# Nanobody variants against UPF0260 protein Rleg2_0895

The target was the UPF0260 protein Rleg2_0895. Its site combined helices and loops near the N-terminus with a helix-and-loop segment farther along the chain.

Target sequence: MNDLPFWKRKTLAEMTVAEWESLCDGCGLCCLNKIEEWDSGDIYFTSVSCKLLDGESCRCSSYENRWDFVPDCVQLTKENVPDIAWLPPTCGYRLVNEGRDLYWWHPLISGDPETVHAAGISARGRTINENEIDIDDLEDYVVDWPLTVGEEKDEEEEEA

Starting nanobody (VHH) sequence: EVQLLESGGGLVQPGGSLRLSCAASGFTWNNATMSWVRQAPGKGPEWVSGIIWNAGNKYYADSVKGRFTISRDNSKNTLYLQMNSLRAEDTAVYYCARYDYDFDDDHEPEYYRGQGTLVTVSS

Modelled complex:
């Protein structure tokens, strides 16, 4: 039976707007401030979110008009996703562009928009808004968890 | 006028089994993911299991792996959850959920949830 879902049978360029938008898992990680190390090009994430990110919902508070408030907000497009090296390893756009399967917690797989948060993937509850800090101190907020989501957590064991 | 209707809940002893059903009607697309989500008293919703309807891939939360089995019957548009080795912590209202994904250029993904069926696991 050739009933493959669209993300397994279409390239990014072939997707409709609705299909494209649905690849976003709602994790909020792309809205975190990042630091690029000049000599290595390494990208470091911070826990400091864009001013428009709602830290509880992990959604942009003014998505439709976000460029009115954040003129340099990066729009993820079918054309630029292949070239964006800093996309989190779990990002649906990155996974599909690389020909990889979506994780079980992705809403397209789980059927539930809350699973990304329950799986510990998202930024929910883990951010501080950039309006609450001095941006000159951004290096003090570097964190590893945005680059390590989806790794090693399944292998941790805790005894009750 | 789409509808998801859960049934099969009830009172069961620890170690027992129940089979939940979710009858889906009014949907014209088979490109969907269906799932079970549960909500225990005083807690937030917890995803339990999902199935990509046409492809048949099945997924489970770690807390239920090996005890619960999700399945479907395409001819009846019905989703099932076989729950074995039930524990007190499985007590919850179980909801059937559906996430339609679409391949038409003007159809957006939509999320639906039923009214739920209560499962109580108690001595």
């Amino acid at each position: 039976m050739n009933d493959l879902p669209f993300w397994k049978r279409k390239t990014l360029a072939e997707m409709t707007v609705a299909e494209w938008e649905s690849l976003c898992d709602g994790c909020g990680l792309c809205c975190l401030n990042k630091i690029e190390e000049w000599d290595s090009g390494d990208i470091y994430f911070t826990s400091v979110s864009c001013k428009l990110l709602d830290g509880e919902s992990c959604r942009c508070s003014s998505y439709e008009n976000r460029w009115d408030f954040v003129p340099d907000c990066v729009q993820l497009t079918k054309e630029n996703v292949p070239d964006i090296a800093w996309l989190p390893p779990t990002c649906g756009y990155r996974l599909v562009n690389e020909g990889r399967d979506l994780y079980w917690w992705h809403p397209l797989i789980s059927g539930d928009p809350e699973t990304v948060h329950a799986a510990g993937i998202s930024a929910r509850g883990r951010t501080i808004n950039e309006n609450e800090i001095d941006i000159d101190d951004l290096e003090d907020y570097v964190v590893d968890w945005p680059l390590t989501v989806g790794e090693e957590k399944d292998e941790e064991e805790e005894e009750a | 006028e789409v509808q998801l209707l859960e049934s099969g809940g009830g009172l069961v002893q620890p170690g027992g089994s129940l089979r939940l059903s979710c009858a889906a009607s009014g949907f014209t697309w088979n490109n969907a993911t269906m799932s079970w989500v549960r909500q225990a008293p005083g807690k937030g919703p917890e995803w339990v299991s999902g199935i990509i309807w046409n492809a048949g891939n099945k997924y489970y939360a770690d807390s239920v792996k090996g005890r619960f089995t999700i399945s479907r019957d395409n001819s009846k548009n019905t989703l099932y959850l076989q729950m074995n080795s039930l524990r007190a912590e499985d007590t919850a209202v179980y909801y059937c959920a559906r996430y339609d994904y679409d391949f038409d250029d003007d159809h957006e993904p939509e999320y639906y949830r039923g009214q739920g069926t209560l499962v109580t696991v108690s001595s």

All structures and outcomes were computed, and none was confirmed by experiment. Residues are numbered sequentially along each chain, not by an antibody scheme. Each step mutated the best design so far, called the reference, and was compared with it.

## 1. A97T

Binder A97, at the base of CDR3, only grazed target G111. With threonine there, the nanobody was a poorer predicted binder, and the reference stood. The variant could not be placed confidently on the target, perhaps because a branched side chain crowded this spot.

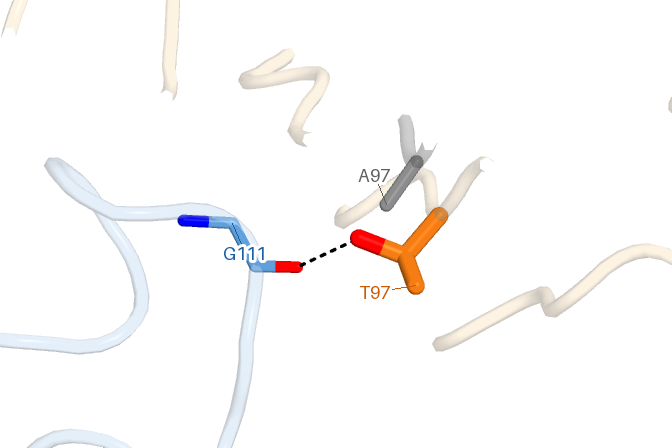
A97T beside target G111, with the old side chain gray, the new one orange and the target blue. Only one of the repeated predictions is pictured each time, with dashes for its possible hydrogen bonds; the text follows the consensus of the predictions, so the two can differ.

## 2. G50N

G50 in CDR2 made marginal contact with target S110. The asparagine variant was expected to be a weaker binder and was dropped. No reliable pose emerged. Glycine has no side chain, and its small size probably let the target approach closely.

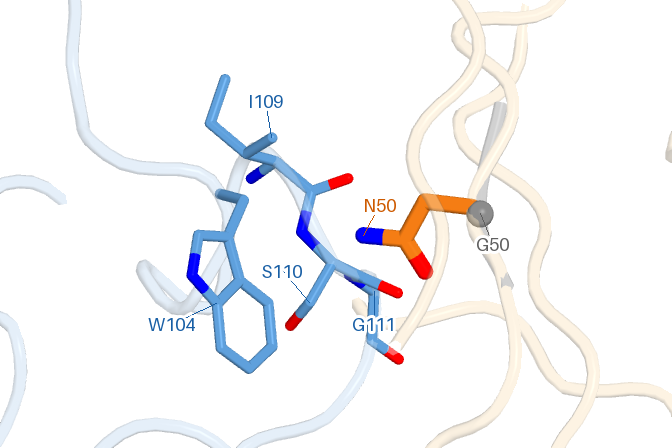
G50N laid onto the reference pose, with target W104, I109, S110 and G111.

## 3. T33S/H107N

T33 in CDR1 hydrogen-bonded to the backbone of target L108 and rested against G111, while H107 in CDR3 had no consistent contact. The pair gave a poorer predicted binder and was not kept. Its placement was uncertain. Serine retains the hydroxyl but lacks a methyl group that may have aided packing, although neither mutation was tested alone.

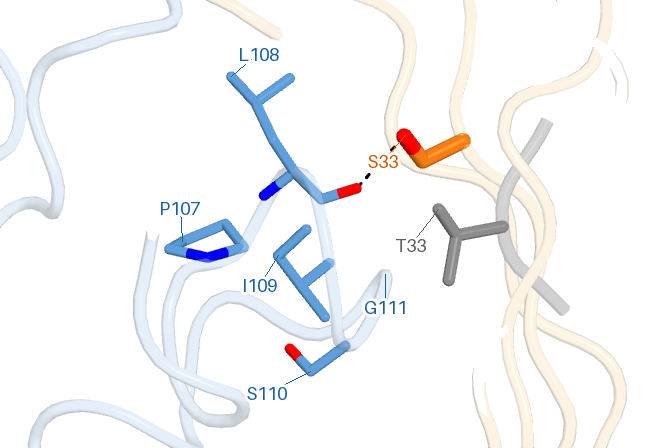
T33S with target residues P107 through G111.

## 4. N54S

N54 in CDR2 lightly touched target D3. Serine made the design a better predicted binder, and it became the reference. S54 also just brushed D3, so the contacts did not explain the gain.

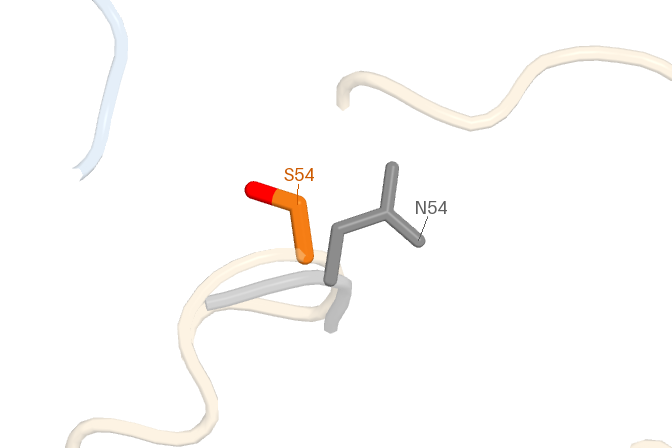
N54S with the old binder laid onto the new pose and no target residue near enough to draw.

## 5. S54F/Y111V

Binder S54 skimmed target D3, and Y111 in CDR3 lay against target P113. This variant was expected to be a much weaker binder and was discarded. It had no dependable pose. Added bulk at 54, loss of the ring at 111, or both could have been responsible.

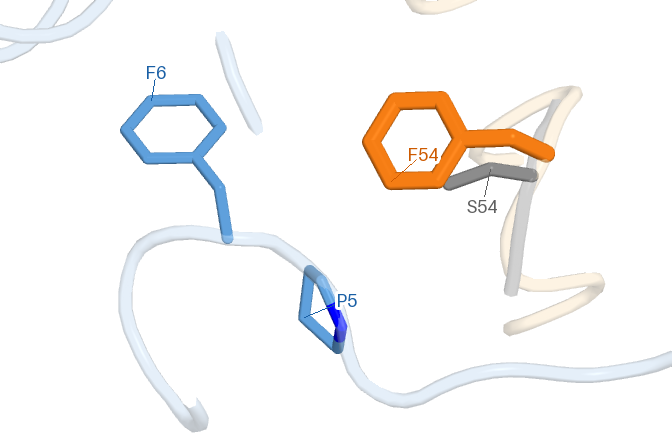
S54F laid onto the reference pose, with target P5 and F6.

## 6. G50K

In this reference, binder G50 grazed target I109 and S110. Lysine produced a far poorer predicted binder, so glycine stayed. The complex could not be modelled confidently. As with asparagine, the likely problem was lack of room, here possibly compounded by burying a charge.

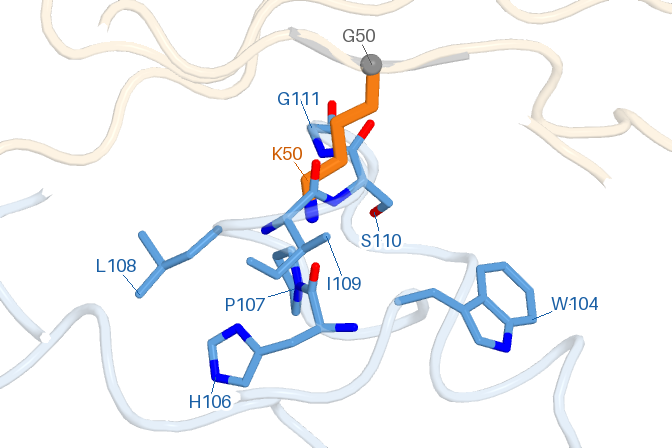
G50K laid onto the reference pose, with target W104 and H106 through G111.

## 7. A55D/Y101I

A55 in CDR2 made slight contact with target D3 and P5, and Y101 in CDR3 packed against target F6 and L108. The double mutant was expected to be a stronger binder and replaced the reference. D55 settled against P5. I101 kept L108 and traded F6 for A18, E19 and S22 on a target helix. Either change in packing could have helped, and the credit could not be divided.

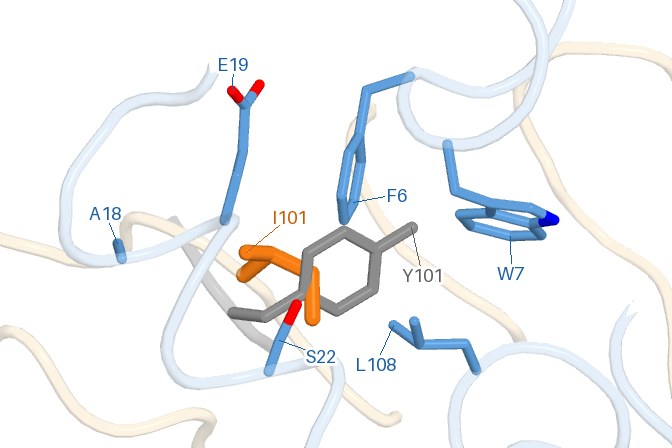
Y101I with target F6, W7, A18, E19, S22 and L108.

## 8. G50K/S54A

Binder G50 just reached target S110, while S54 skirted target N2 through P5. The result was a far poorer predicted binder, and neither mutation was retained. No convincing pose was found. G50K alone had been very damaging in step 6 and probably sufficed here, leaving the effect of S54A unknown.

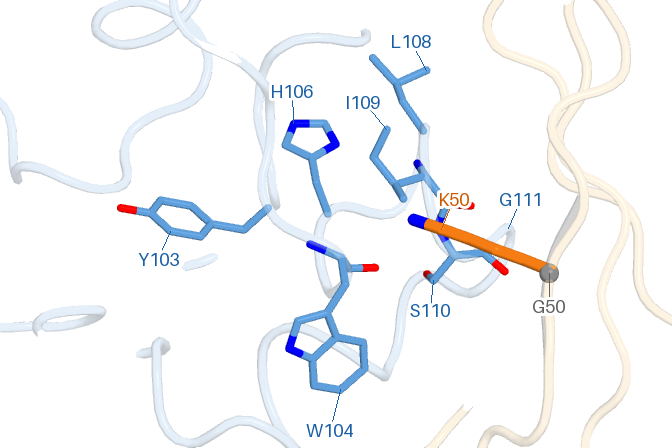
G50K laid onto the reference pose, with target residues including W104, I109 and S110.

## 9. Y59I

Y59 in CDR2 leaned on target I109. With isoleucine, the design was expected to be a much weaker binder, and the reference was unchanged. Its binding mode was unresolved. Hydrophobicity alone seemed insufficient, and branching close to the backbone may have fitted badly.

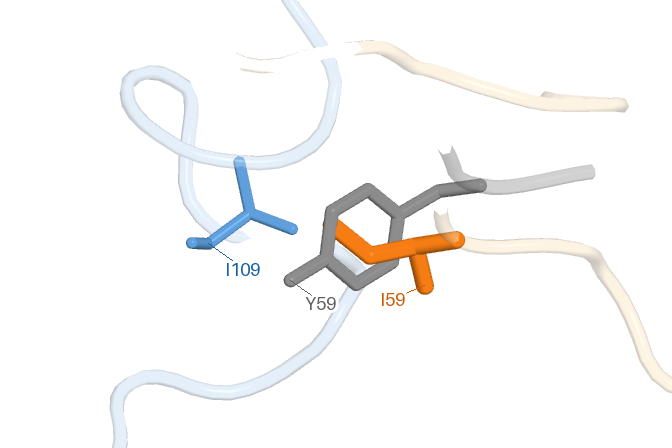
Y59I beside target I109.

## 10. W29S/Y59E

W29 in CDR1 had no persistent target contact, and binder Y59 still lay on target I109. Together the mutations yielded a better predicted binder, which became the reference. S29 remained unengaged, while E59 packed against target W104 instead of I109. Elsewhere, binder D55 gained target D3, and binder I101 exchanged target A18 for F6. Flexible glutamate may have reached a surface that isoleucine could not, but W29S may also have contributed.

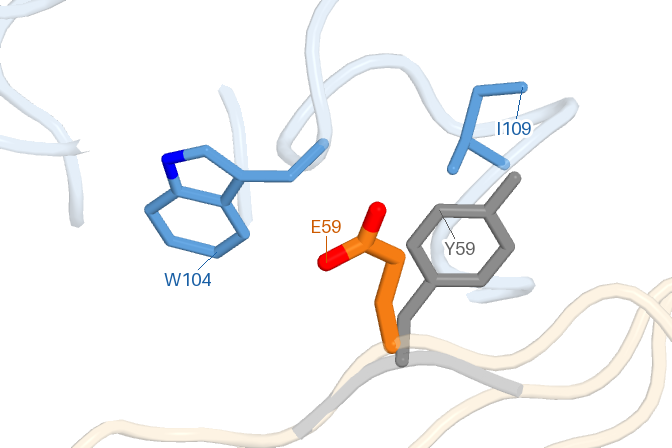
Y59E with target W104 and I109.

## 11. I101Y/E108P

Binder I101 touched target F6, E19, S22 and L108, and E108 in CDR3 formed a salt bridge with target R59. Predicted binding was about the same, so the reference stayed. Y101 packed against target F6, W7 and L108, and binder P108 had no steady partner. Binder I52 gained target P5, while D55, Y99 and H107 lost target P5, P113 and V17, respectively. The salt bridge appeared dispensable, unless the tyrosine offset its loss.

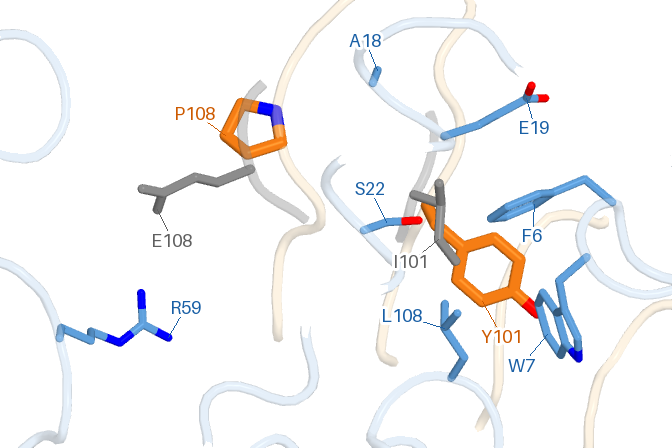
I101Y/E108P with target residues including F6, W7, R59 and L108.

## 12. T33Q

Binder T33 hydrogen-bonded to the target's L108 backbone and packed against L108 and G111. Glutamine made a far poorer predicted binder and was rejected. The variant lacked a trustworthy pose. A longer side chain probably could not fit where threonine made its short-range hydrogen bond.

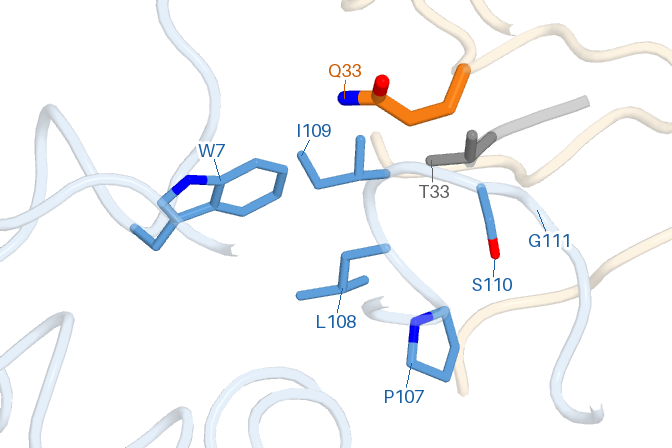
T33Q with target W7 and P107 through G111.

## 13. I101Y/H107Y

Binder I101 contacted target F6, E19, S22 and L108, while H107 rested on target V17. The variant was expected to bind about as well as the reference, which was retained. Y101 again met target F6, W7 and L108, Y107 lay on target A18, and binder F103 picked up target E19 and S22. CDR3 seemed able to cover this surface in different, comparable ways.

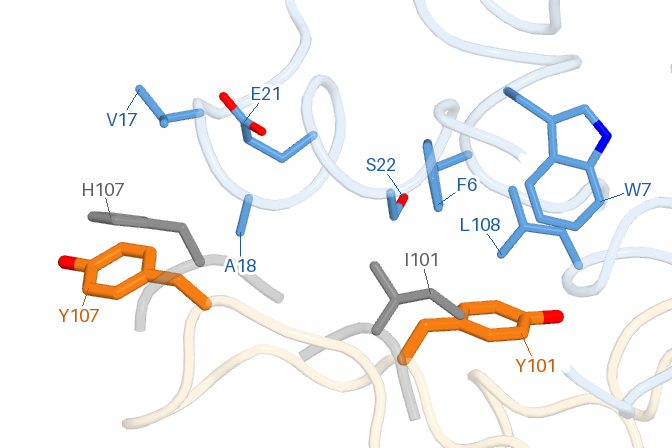
I101Y/H107Y with target residues including F6, W7, V17, A18 and L108.

## 14. S35E/I101M

S35 in CDR1 sat against target G111 and hydrogen-bonded to its backbone, and binder I101 spanned target F6, E19, S22 and L108. This combination was expected to be a much weaker binder and was set aside. No pose was well supported. Glutamate may have forced bulk and charge against the target backbone, though a cost from methionine could not be excluded.

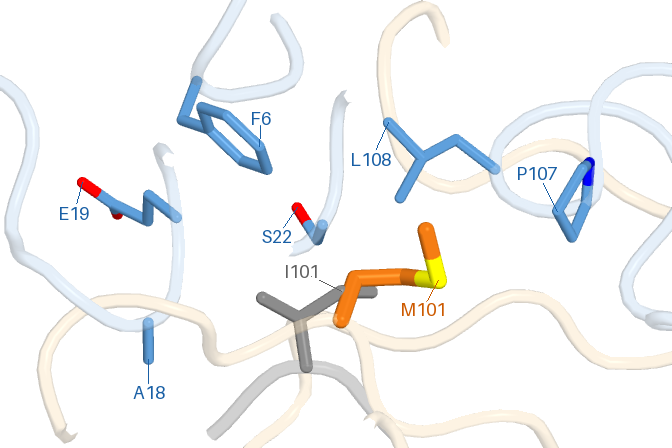
I101M laid onto the reference pose, with target residues including F6, E19, S22 and L108.

## 15. Y111F

Binder Y111 packed against target P113. Phenylalanine gave a comparable predicted binder, and tyrosine was kept. F111 touched target D112 and P113, suggesting that the hydroxyl was unnecessary. Binder N31 gained a hydrogen bond to target E19, and T33 and I101 reached target I109 and A18, respectively. Binder D55 lost target D3, and H107 lost target V17.

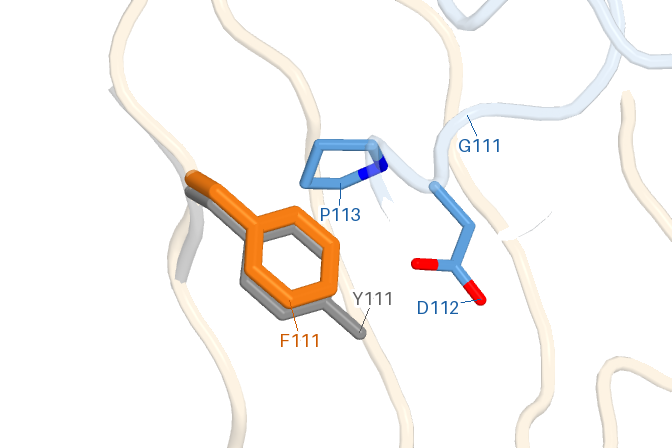
Y111F with target G111, D112 and P113.

## 16. S54Y

In this reference, binder S54 hydrogen-bonded to the backbone of target D3. The tyrosine variant was a far poorer predicted binder and was not adopted. Y54 lost that bond and only grazed target P5. Binder D55 parted from target D3 and P5, and Y99 from target P113. The large ring probably pushed CDR2 away from the target's N-terminus.

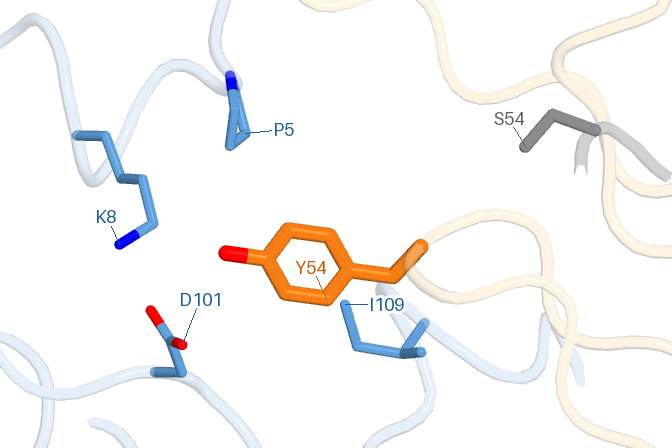
S54Y with the old binder laid onto the new pose, showing target P5, K8, D101 and I109.

## The best design and what the predictions favored

The best design came from step 10 and carried W29S/N54S/A55D/Y59E/Y101I. It was a far better predicted binder than the start, with a confidently modelled interface.

Final sequence: EVQLLESGGGLVQPGGSLRLSCAASGFTSNNATMSWVRQAPGKGPEWVSGIIWSDGNKEYADSVKGRFTISRDNSKNTLYLQMNSLRAEDTAVYYCARYDIDFDDDHEPEYYRGQGTLVTVSS

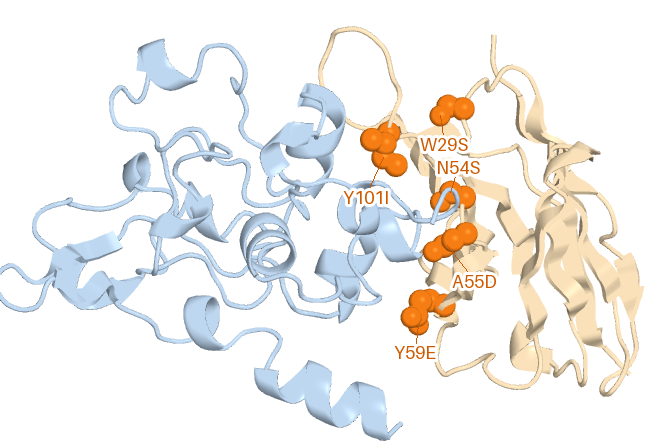
The final complex, with the target pale blue, the binder pale orange and side chains that differ from the start as orange spheres.

The predictions favored a close fit around target L108 through G111, with compact hydroxyl side chains at binder 33 and 35 for backbone hydrogen bonds, glycine at 50 and alanine at 97. Binder W47 and Y99 supplied aromatic packing around this segment, and I52 covered target W7, though none was varied.

Near the target's N-terminus, a small serine suited binder position 54. Binder D55 against target P5 and E59 against target W104 each belonged to a favorable pair of mutations. CDR3 was more tolerant farther from its base, accepting isoleucine or tyrosine at 101 over target F6 and L108, and tyrosine or phenylalanine at 111 against target P113.

The predictions argued against larger side chains at binder 33, 50 and 97, an aromatic ring at 54 and isoleucine at 59. Glutamate at 35 and valine at 111 were also suspect, although each was tested only alongside another mutation.